The target was an ABM domain-containing protein from Bacillales.

Target sequence: MFIIHAEFQVQVEKEQAFLEEIHPLITASRAESGNVSYDLLKDIEKENLYTMVEVWQDMNAVESHNKSDHFTSFSSRAAEYLAGPLNVKIYEGNERIK

Starting antibody Fv, with the heavy and light chains each numbered sequentially: VH: QVQLVQSGAEVKKPGSSVKVSCKASGGSLSKYKVSWVRQAPGQGLEWMGWIVFRSGVANYAQKFQGRVIITADESSNTAYMELNSLKSEDTAVYYCAKEASKTKPDGTITFLGAAGIWGQGTMVTVSS VL: DIVLTQTPLSLPVSLGDQASISCRSSQSSLYDIIYSLYHWYLQKPGQSPKLLIYKTDNRASGVPDRFSGSGSGTDFTLKISRVEAEDLGVYFCSQNLQFESPTFGAGTKLELK

Computed backbone of the complex, before any changes:
């Protein structure tokens, strides 16, 4: 499985607009056959910091997601909402059931 | 059908500035990113920057940072590119391009990550 | 900086030939590979560029089905199943990361023998 943490530093005055724009991205991403989970989390200690926590079955699923119309449509507008560069971390692993 | 019409050819002296316009007809640019790309004679394509029309947020290639200004006038449906401190190596055809998109059956617009519709180009010649 | 290497730089053909153009990216990191988008443009003599293929293999509106794109990782290909006179010109591949500046290849001139 591939785990992605995509960190968004959102401009103070743009938070509501950001959340409205990212909601369709979340809905469409969860509908992709290779998606295990796709969750937007707000940092309780750092203002306007959000992390998308994504889990994908394999690299083909990640590549399909990054070429999707819902992702390219969102990413083409990300500069309007972000206060700094996107920080992305990618991990490979498996869930431990026990 | 959107069409992009650019301002006419210009001859400029070194050290001067040029401002090229890009006006859309047949549709509004307000929801779209507009890019500027240049092509020196006999050479390939070089991206200069883009602007999101409605918000006015612009991004520039590092090579042109500090020399290029890209603006949008939503009321006239026109984008502008101004290049300052012109040099002979700035001699090129300058293109504007609207980002590629699809309209879903429900009327929503999705953006495809590529330059879709291009203007006819504006030749800028820099010579003494 | 990302470099796109197109091969060949010049492709002489007869009408009706199959044509194949390669684009190779200098990117090597996993992040750059998965977040890059690849596109193809045609510039006919005296004209502005026209989008042919976006996101590797999607034909732009009005592009005939004799054009196809393929590839993965850092290696991408444009094919023309049967070259017509209207297909002559210079083909450019382009790459952009989702959030960054696009880069263009040097071009491949498709011309008659």
């Amino acid at each position: 499985m591939f785990i992605i943490h995509a960190e968004f530093q959102v401009q103070v005055e743009k938070e509501q607009a950001f959340l409205e724009e990212i909601h369709p991205l979340i809905t469409a991403s969860r509908a992709e056959s290779g998606n295990v989970s796709y969750d937007l989390l707000k940092d309780i200690e750092k203002e306007n910091l959000y992390t998308m926590v994504e889990v994908w079955q394999d690299m083909n699923a990640v590549e399909s997601h990054n070429k999707s119309d819902h992702f390219t449509s969102f990413s083409s507008r990300a500069a309007e909402y972000l206060a700094g560069p996107l920080n992305v971390k990618i991990y490979e692993g498996n869930e431990r059931i026990k | 059908q959107v069409q992009l019409v650019q301002s006419g050819a210009e001859v400029k002296k070194p050290g001067s500035s040029v401002k090229v316009s890009c006006k859309a007809s047949g549709g509004s640019l307000s929801k779209y990113k507009v890019s500027w790309v240049r092509q020196a004679p006999g050479q390939g394509l070089e991206w200069m920057g883009w602007i999101v029309f409605r918000s006015g947020v612009a991004n520039y290639a590092q090579k042109f940072q500090g020399r290029v200004i890209i603006t949008a006038d939503e009321s006239s449906n026109t984008a502008y590119m101004e290049l300052n401190s012109l040099k002979s190596e700035d001699t090129a055809v300058y293109y504007c391009a609207k980002e590629a998109s699809k309209t879903k059956p429900d009327g929503t617009i999705t953006f495809l990550g590529a330059a879709g519709i291009w203007g006819q180009g504006t030749m800028v010649t820099v010579s003494s | 900086d990302i470099v796109l290497t197109q091969t060949p730089l010049s492709l002489p053909v007869s009408l009706g030939d199959q044509a194949s153009i390669s684009c190779r990216s200098s990117q090597s990191s996993l992040y750059d590979i998965i977040y890059s988008l690849y596109h193809w443009y045609l510039q006919k003599p005296g004209q502005s560029p026209k989008l042919l293929i976006y996101k590797t293999d999607n034909r732009a509106s009005g592009v005939p089905d004799r054009f196809s794109g393929s590839g993965s990782g850092t290696d991408f290909t444009l094919k023309i199943s049967r070259v017509e006179a209207e297909d002559l010109g210079v083909y450019f591949c382009s790459q952009n990361l989702q959030f960054e500046s696009p880069t263009f290849g040097a071009g491949t001139k498709l011309e008659l023998k």

All structures and effects reported here came from computer prediction, and none was measured.

The first mutant combined heavy Lys31 to Gly, heavy Thr110 to Val and heavy Phe111 to Leu, and computed binding went down. In CDR-H1, the backbone hydrogen bond from position 31 to target Arg77 disappeared, and heavy Glu99 also lost its salt bridge to that arginine. In CDR-H3, the valine settled against target Asp69, while the leucine kept the backbone hydrogen bonds to target Thr72 and Ser73. A looser hold on target Arg77 may have been responsible.

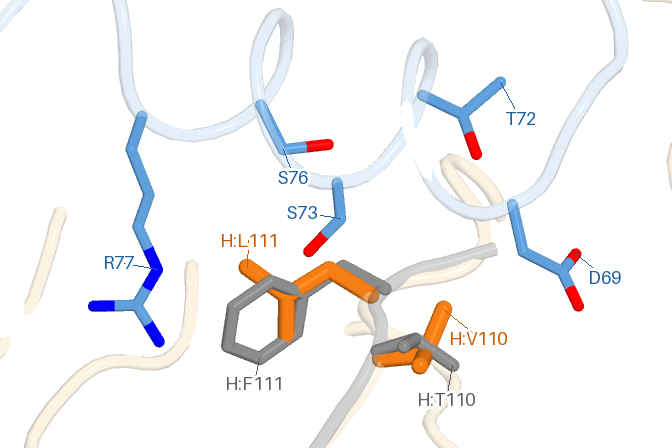
Heavy Phe111 to Leu and Thr110 to Val beside target Asp69, Ser73 and Arg77, with old side chains gray, new ones orange and target residues blue. Dashes in these pictures mark polar contacts in a single prediction; the discussion ignores those that don't recur across predictions.

With heavy Val52 to Leu, heavy Thr110 to Val and light Asn96 to Thr, computed binding went up. The longer leucine in CDR-H2 reached target Ala79 as well as Glu80, and heavy Val110 lay against target Asp69, which the threonine had only grazed. Light position 96 made no steady contact in either form. Closer packing along the target helix plausibly helped, although no single swap could be credited. This mutant became the current lead.

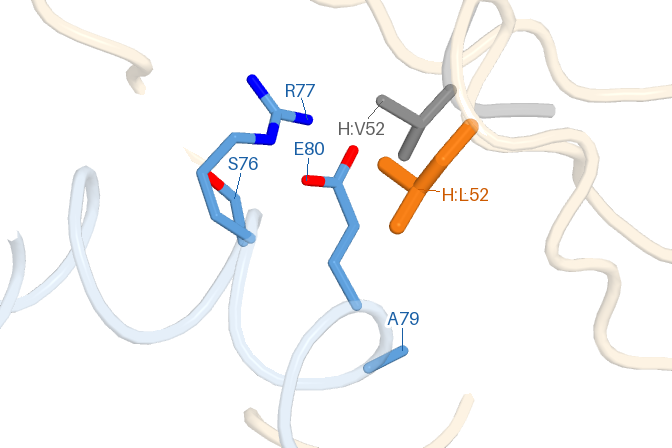
Heavy Val52 to Leu near target Ala79 and Glu80.

Heavy Ser55 to Asp, heavy Ile109 to Val and light Tyr31 to Gln together left computed binding about the same, and the lead was kept. The aspartate replaced a hydrogen bond to target Glu80 with a nearby like charge, seemingly at little cost. Heavy position 109 still only brushed target Ser73. In CDR-L1, glutamine preserved the tyrosine's contact with Val88 on a target strand.

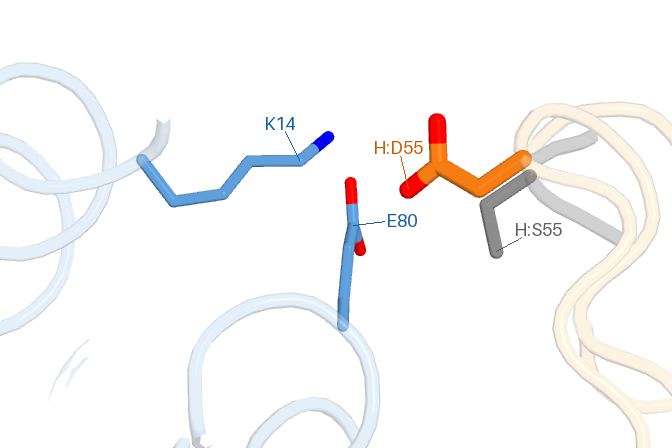
Heavy Ser55 to Asp with target Lys14 and Glu80.

A mutant carrying heavy Lys33 to Gln, heavy Glu99 to Gln and light Tyr31 to Met was expected to be a weaker binder. Heavy position 33 remained marginal, and the methionine added target Ile90 to the existing contact with Val88. Neutralizing heavy Glu99 traded its salt bridge with target Arg77 for a hydrogen bond to target Ser76, and heavy Arg54 now lay near that arginine. The poorer charge match may have contributed, as may the lost contact between light Phe99 and target Phe71.

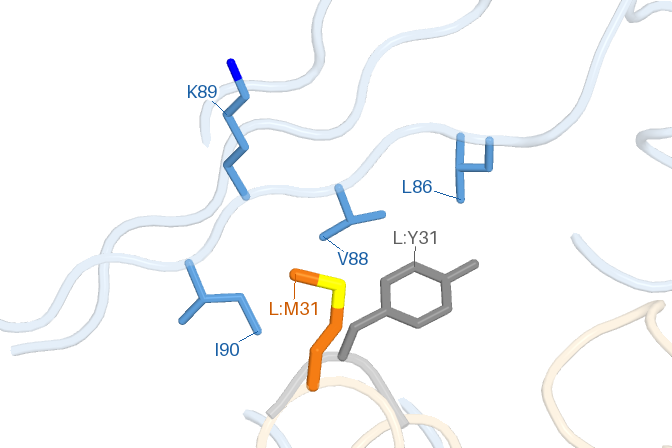
Light Tyr31 to Met beside target Val88 and Ile90.

Light Tyr35 to Thr, made alone, lowered computed binding. This CDR-L1 tyrosine had rested against target Asn66, Phe71 and Val88, bridging helical and strand residues. Threonine retained only a glancing contact with the asparagine. A short, branched side chain was probably unable to fill the space that the aromatic ring had occupied.

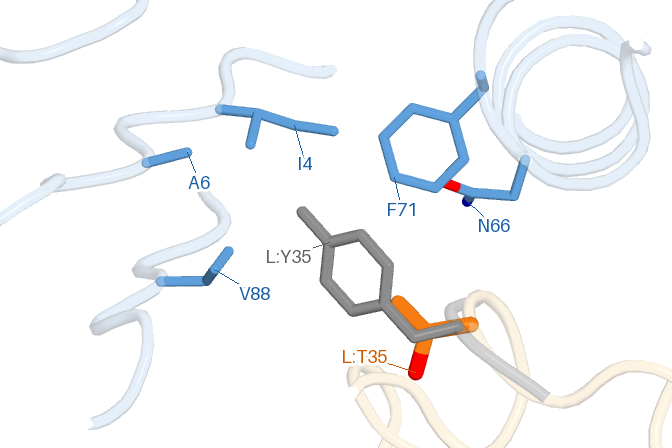
Light Tyr35 to Thr among target Asn66, Phe71 and Val88.

Computed binding also fell with heavy Ser55 to Arg, heavy Val110 to His and light Ile34 to Trp. The arginine formed a salt bridge with target Glu80 but approached the like charge of target Lys14, and heavy Leu52 shifted from target Ala79 and Glu80 to Arg77. The histidine added target Ser73. In CDR-L1, tryptophan kept the isoleucine's contacts with target Met59, Val62 and Ile90 and extended to Phe2 and Ile4. These additions may have been outweighed by the rearrangement around CDR-H2.

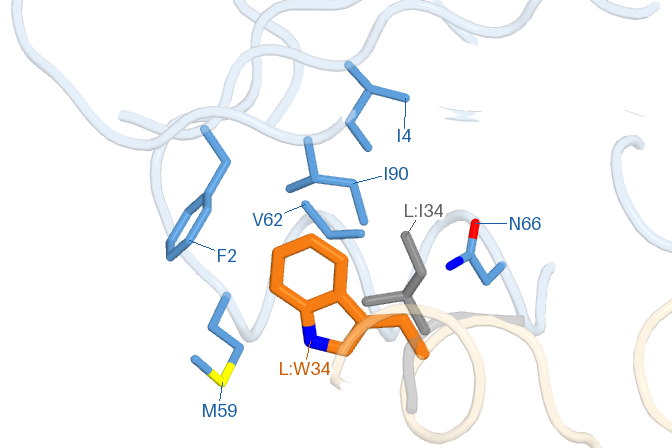
Light Ile34 to Trp with target Phe2, Ile4, Met59, Val62 and Ile90.

Heavy Phe111 to Leu on its own made no appreciable difference to computed binding and was not retained. Leucine kept the backbone hydrogen bonds to target Thr72 and Ser73, lay against Ser73 and Arg77, and added Ser76. An aromatic ring therefore seemed unnecessary here. The salt bridge from heavy Glu99 to target Arg77 vanished too, suggesting that its loss alone did not explain the earlier declines.

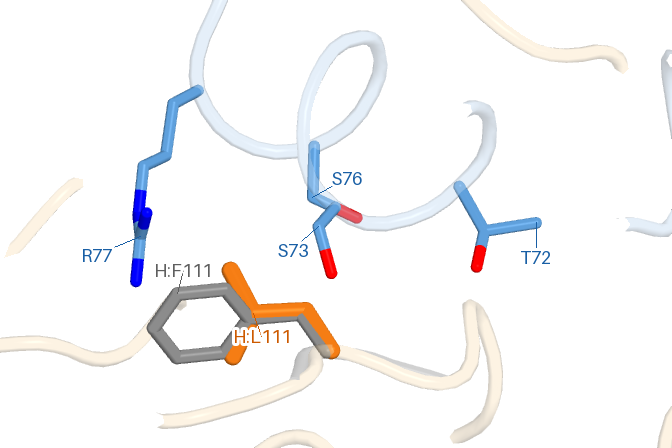
Heavy Phe111 to Leu against target Thr72, Ser73, Ser76 and Arg77.

Light Pro102 to Ile gave what was expected to be a stronger binder, and it became the current lead. Neither residue at this CDR-L3 position made steady contact with the target. Elsewhere, heavy Lys33 came to rest against target Ser76, and heavy Ser55 lost its hydrogen bond to target Glu80. These contacts did not explain the gain, though removing proline's backbone constraint might have let the loop sit differently.

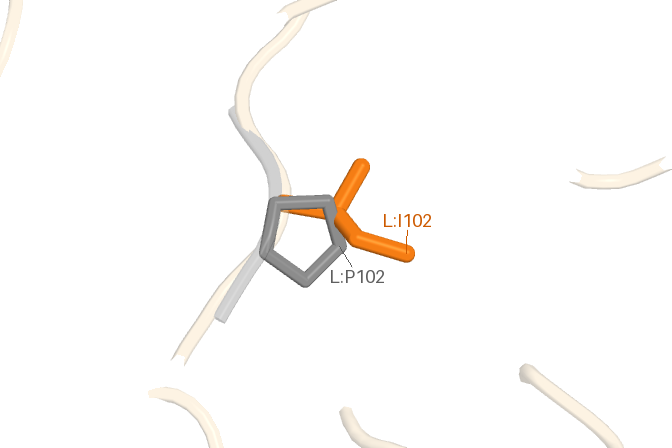
Light Pro102 to Ile, with no target residue close enough to be drawn.

When heavy Leu52 to Ile, heavy Ser55 to Arg and light Lys55 to Asn were combined, computed binding dropped. Isoleucine matched the leucine's contacts, and the arginine again paired with target Glu80 while nearing Lys14. In CDR-L2, asparagine still engaged target Lys67 but gave up the lysine's salt bridge to target Asp69 and its hydrogen bond and packing with Thr72. Losing that long, charged side chain was a plausible cause, although heavy Arg55 had also appeared in an earlier decline.

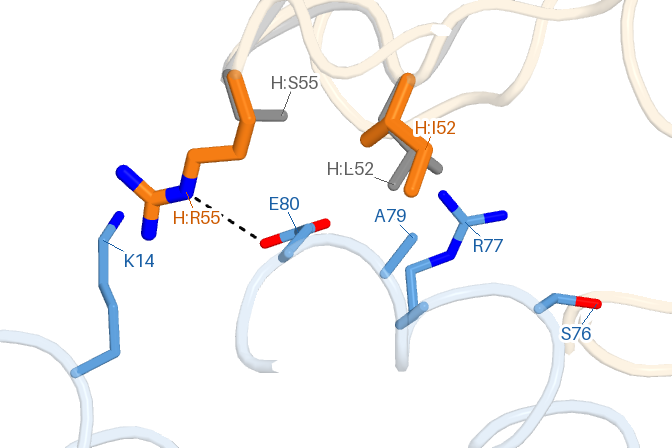
Heavy Leu52 to Ile and Ser55 to Arg near target Lys14, Arg77, Ala79 and Glu80.

Heavy Phe111 to Asn, light Tyr31 to Phe and light Ile33 to Tyr left computed binding essentially level, so the lead stood. The asparagine maintained the backbone hydrogen bonds to target Thr72 and Ser73, while heavy Lys31 and Glu99 both let go of target Arg77. Light Phe31 added target Leu86, and light Tyr33 met target Met59 and hydrogen-bonded to Glu63, which the isoleucine had scarcely reached. Gains on the light chain may have balanced losses on the heavy chain.

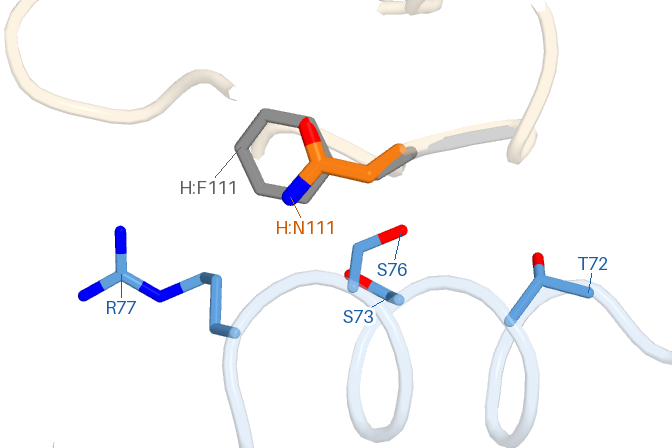
Heavy Phe111 to Asn beside target Thr72, Ser73, Ser76 and Arg77.

Computed binding was similarly unmoved by heavy Ile109 to Val alone, which was not kept. The isoleucine in CDR-H3 had only skimmed target Ser73, and the shorter valine had no steady partner. This position apparently contributed little to the interface.

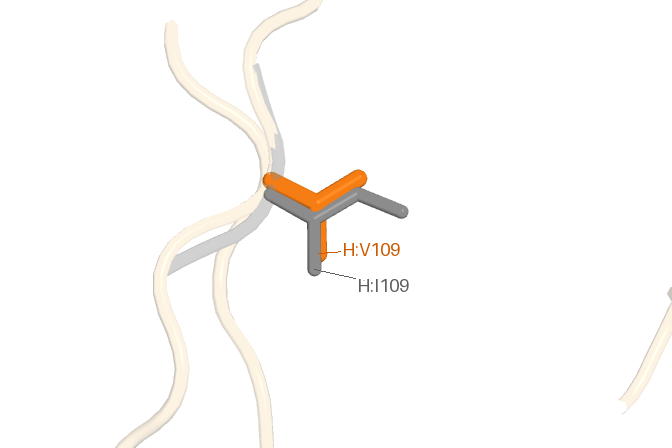
Heavy Ile109 to Val, with no target residue near enough to be shown.

Heavy Tyr32 to His, heavy Glu99 to Arg and light Tyr35 to Trp sent computed binding sharply down. The complex could not be modelled with confidence, so the new contacts were unknown. In the lead, heavy Tyr32 had lain at the fringe of target Arg77, and heavy Glu99 had paired with it. The charge reversal might have repelled that arginine, and tryptophan might have crowded the tyrosine's site by target Phe71, but both explanations were speculative.

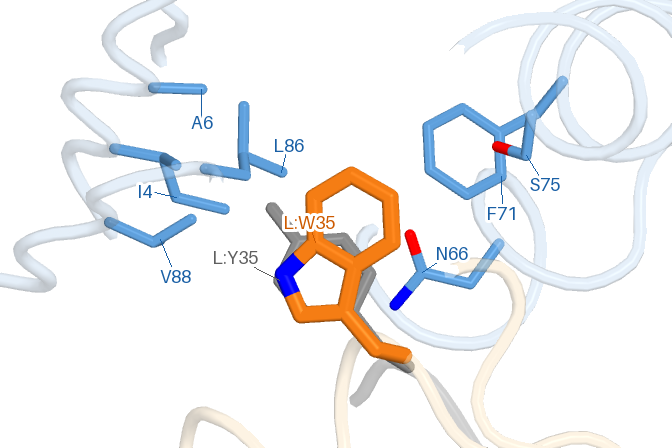
Light Tyr35 to Trp with target Asn66, Phe71 and Val88.

A weaker binder was expected from heavy Leu112 to Ile, light Tyr31 to Asp and light Tyr35 to Ser. Heavy position 112 lost only faint contacts with target Asp69 and Thr72. The aspartate lay against target Ile90 in place of Val88. Serine, like threonine before it, abandoned target Phe71 and Val88, and light Gln98 lost its hydrogen bond to the backbone of target Asn66. The result again suggested that a small residue could not replace light Tyr35.

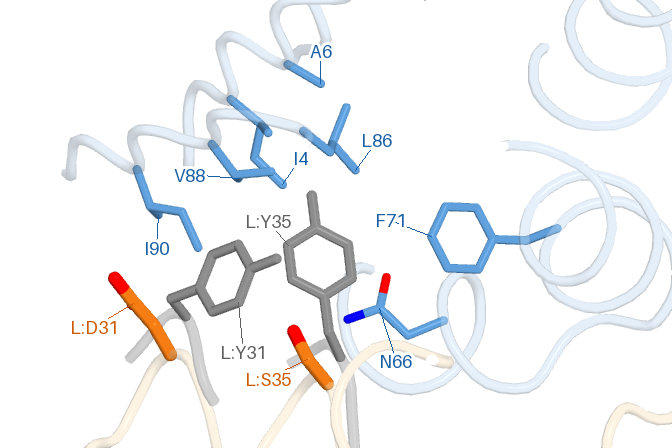
Light Tyr35 to Ser and Tyr31 to Asp near target Asn66, Phe71, Val88 and Ile90.

Heavy Phe111 to Trp, light Leu30 to Asp and light Tyr31 to Asp reduced computed binding. The tryptophan still covered target Ser73 and Arg77 but lacked the backbone hydrogen bond to Thr72. The two CDR-L1 residues had covered target Met59, Ile90 and Val88, whereas the aspartates only grazed Ile90. Carboxylates are costly to strip of water and were probably a poor match for this hydrophobic patch.

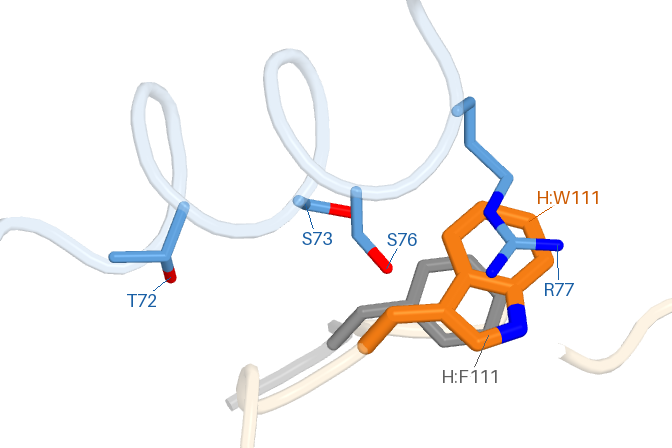
Heavy Phe111 to Trp against target Thr72, Ser73 and Arg77.

Computed binding declined with heavy Phe111 to Trp, light Ile34 to Val and light Phe99 to Leu. This time the tryptophan kept both backbone hydrogen bonds and added target Ser76. The valine no longer reached target Ile90. In CDR-L3, the leucine held target Ser75, Ala78 and Leu86 but lost Phe71. Thinner hydrophobic packing by the light chain was a likely cause, although the tryptophan could not be excluded.

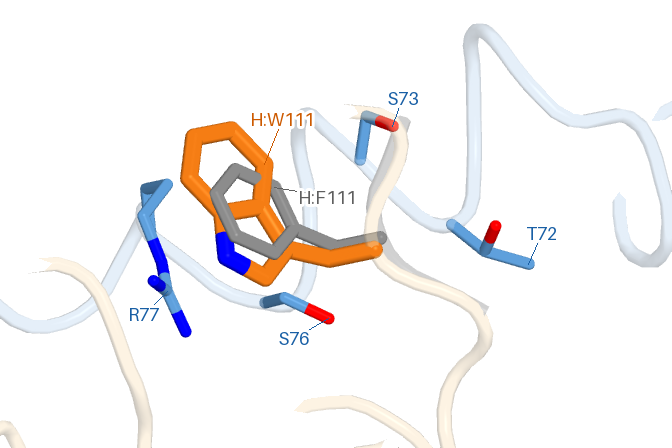
Heavy Phe111 to Trp with target Thr72, Ser73, Ser76 and Arg77.

The mutant with heavy Lys102 to Met, light Ile33 to Arg and light Phe99 to Val was expected to be a much weaker binder. Methionine removed the CDR-H3 salt bridge to target Asp69, and the arginine found no steady partner. The valine touched only target Ser75, leaving Phe71, Ala78 and Leu86. A new salt bridge between heavy Arg54 and target Glu80 apparently could not make up for losing both a charge pair and a hydrophobic anchor.

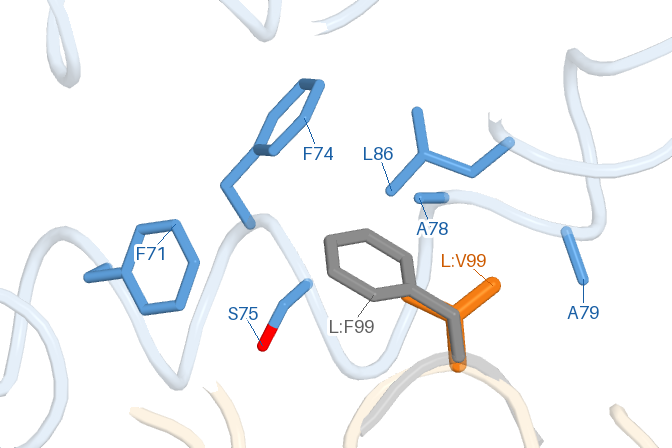
Light Phe99 to Val among target Phe71, Ser75, Ala78 and Leu86.

Heavy Leu112 to Ser alone had no clear effect on computed binding, and the lead stayed in place. The leucine had been at the edge of target Asp69 and Thr72, and serine remained just within reach of the threonine. Tolerance of so different a side chain suggested that this CDR-H3 position was peripheral.

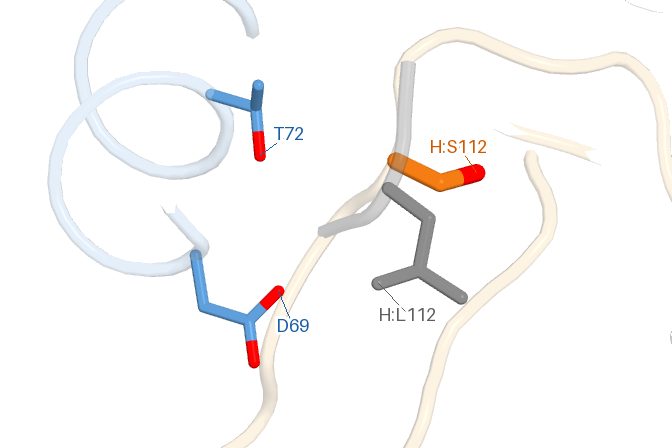
Heavy Leu112 to Ser near target Asp69 and Thr72.

With heavy Phe111 to Tyr, light Leu37 to Lys and light Phe99 to Arg, computed binding fell steeply. The tyrosine lost the backbone hydrogen bond to target Thr72. The lysine kept target Thr72 but no longer touched the like-charged Lys67. The arginine left all of the phenylalanine's partners and merely brushed target Pro85. Vacating that largely nonpolar site probably mattered, though the swaps were not separated.

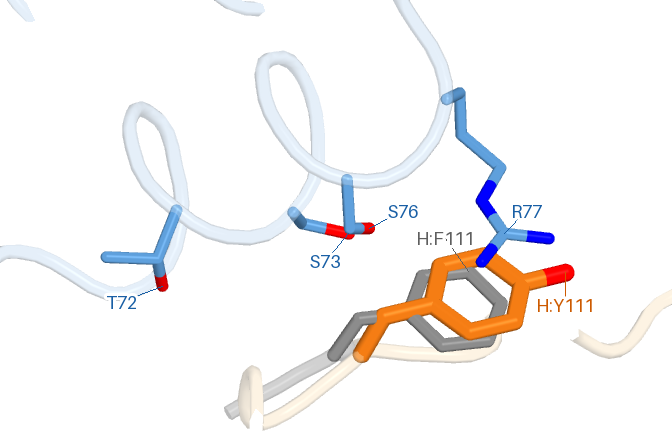
Heavy Phe111 to Tyr beside target Thr72, Ser73, Ser76 and Arg77.

The best design overall carried heavy Val52 to Leu, heavy Thr110 to Val, light Asn96 to Thr and light Pro102 to Ile. It was expected to be a far stronger binder than the starting antibody, and its interface was modelled with confidence.

Final sequence: VH: QVQLVQSGAEVKKPGSSVKVSCKASGGSLSKYKVSWVRQAPGQGLEWMGWILFRSGVANYAQKFQGRVIITADESSNTAYMELNSLKSEDTAVYYCAKEASKTKPDGTIVFLGAAGIWGQGTMVTVSS VL: DIVLTQTPLSLPVSLGDQASISCRSSQSSLYDIIYSLYHWYLQKPGQSPKLLIYKTDNRASGVPDRFSGSGSGTDFTLKISRVEAEDLGVYFCSQTLQFESITFGAGTKLELK

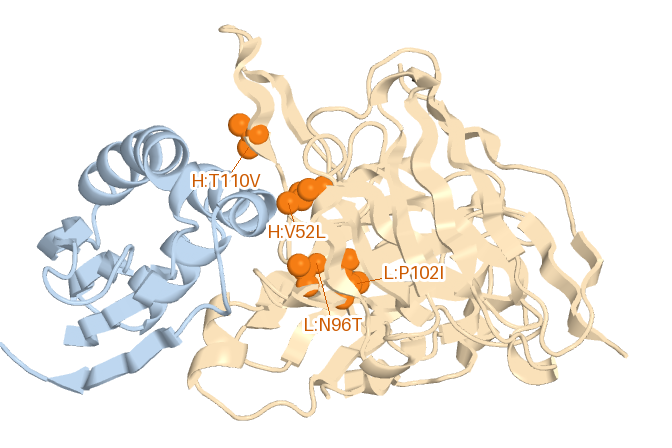
The whole final complex, with the target pale blue, the binder pale orange and side chains that differ from the start shown as orange spheres.

Overall, the predictions favored hydrophobic coverage by the light chain. Light Tyr35 and Phe99 supplied aromatic rings on target Phe71, while light Leu30 and Ile34 supplied aliphatic side chains on target Met59 and Ile90. The evidence was most direct for light Tyr35, but every mutant that replaced one of these four had lower computed binding. Around them, the predictions favored positive charges facing target Asp69, from light Lys55 and heavy Lys102, and were compatible with an acid at heavy position 99 near target Arg77.

The predicted gains came with nonpolar residues at heavy positions 52 and 110, beside target Ala79 and Asp69, and with isoleucine replacing proline at light position 102. Heavy position 111 hydrogen-bonded through its backbone and accepted leucine, while heavy positions 109 and 112 tolerated smaller residues. The predictions argued against shrinking the light-chain anchors, placing charges on the hydrophobic patch, removing the lysines facing target Asp69 or introducing arginine at heavy position 55 or 99, although most of these warnings rested on swaps made in combination.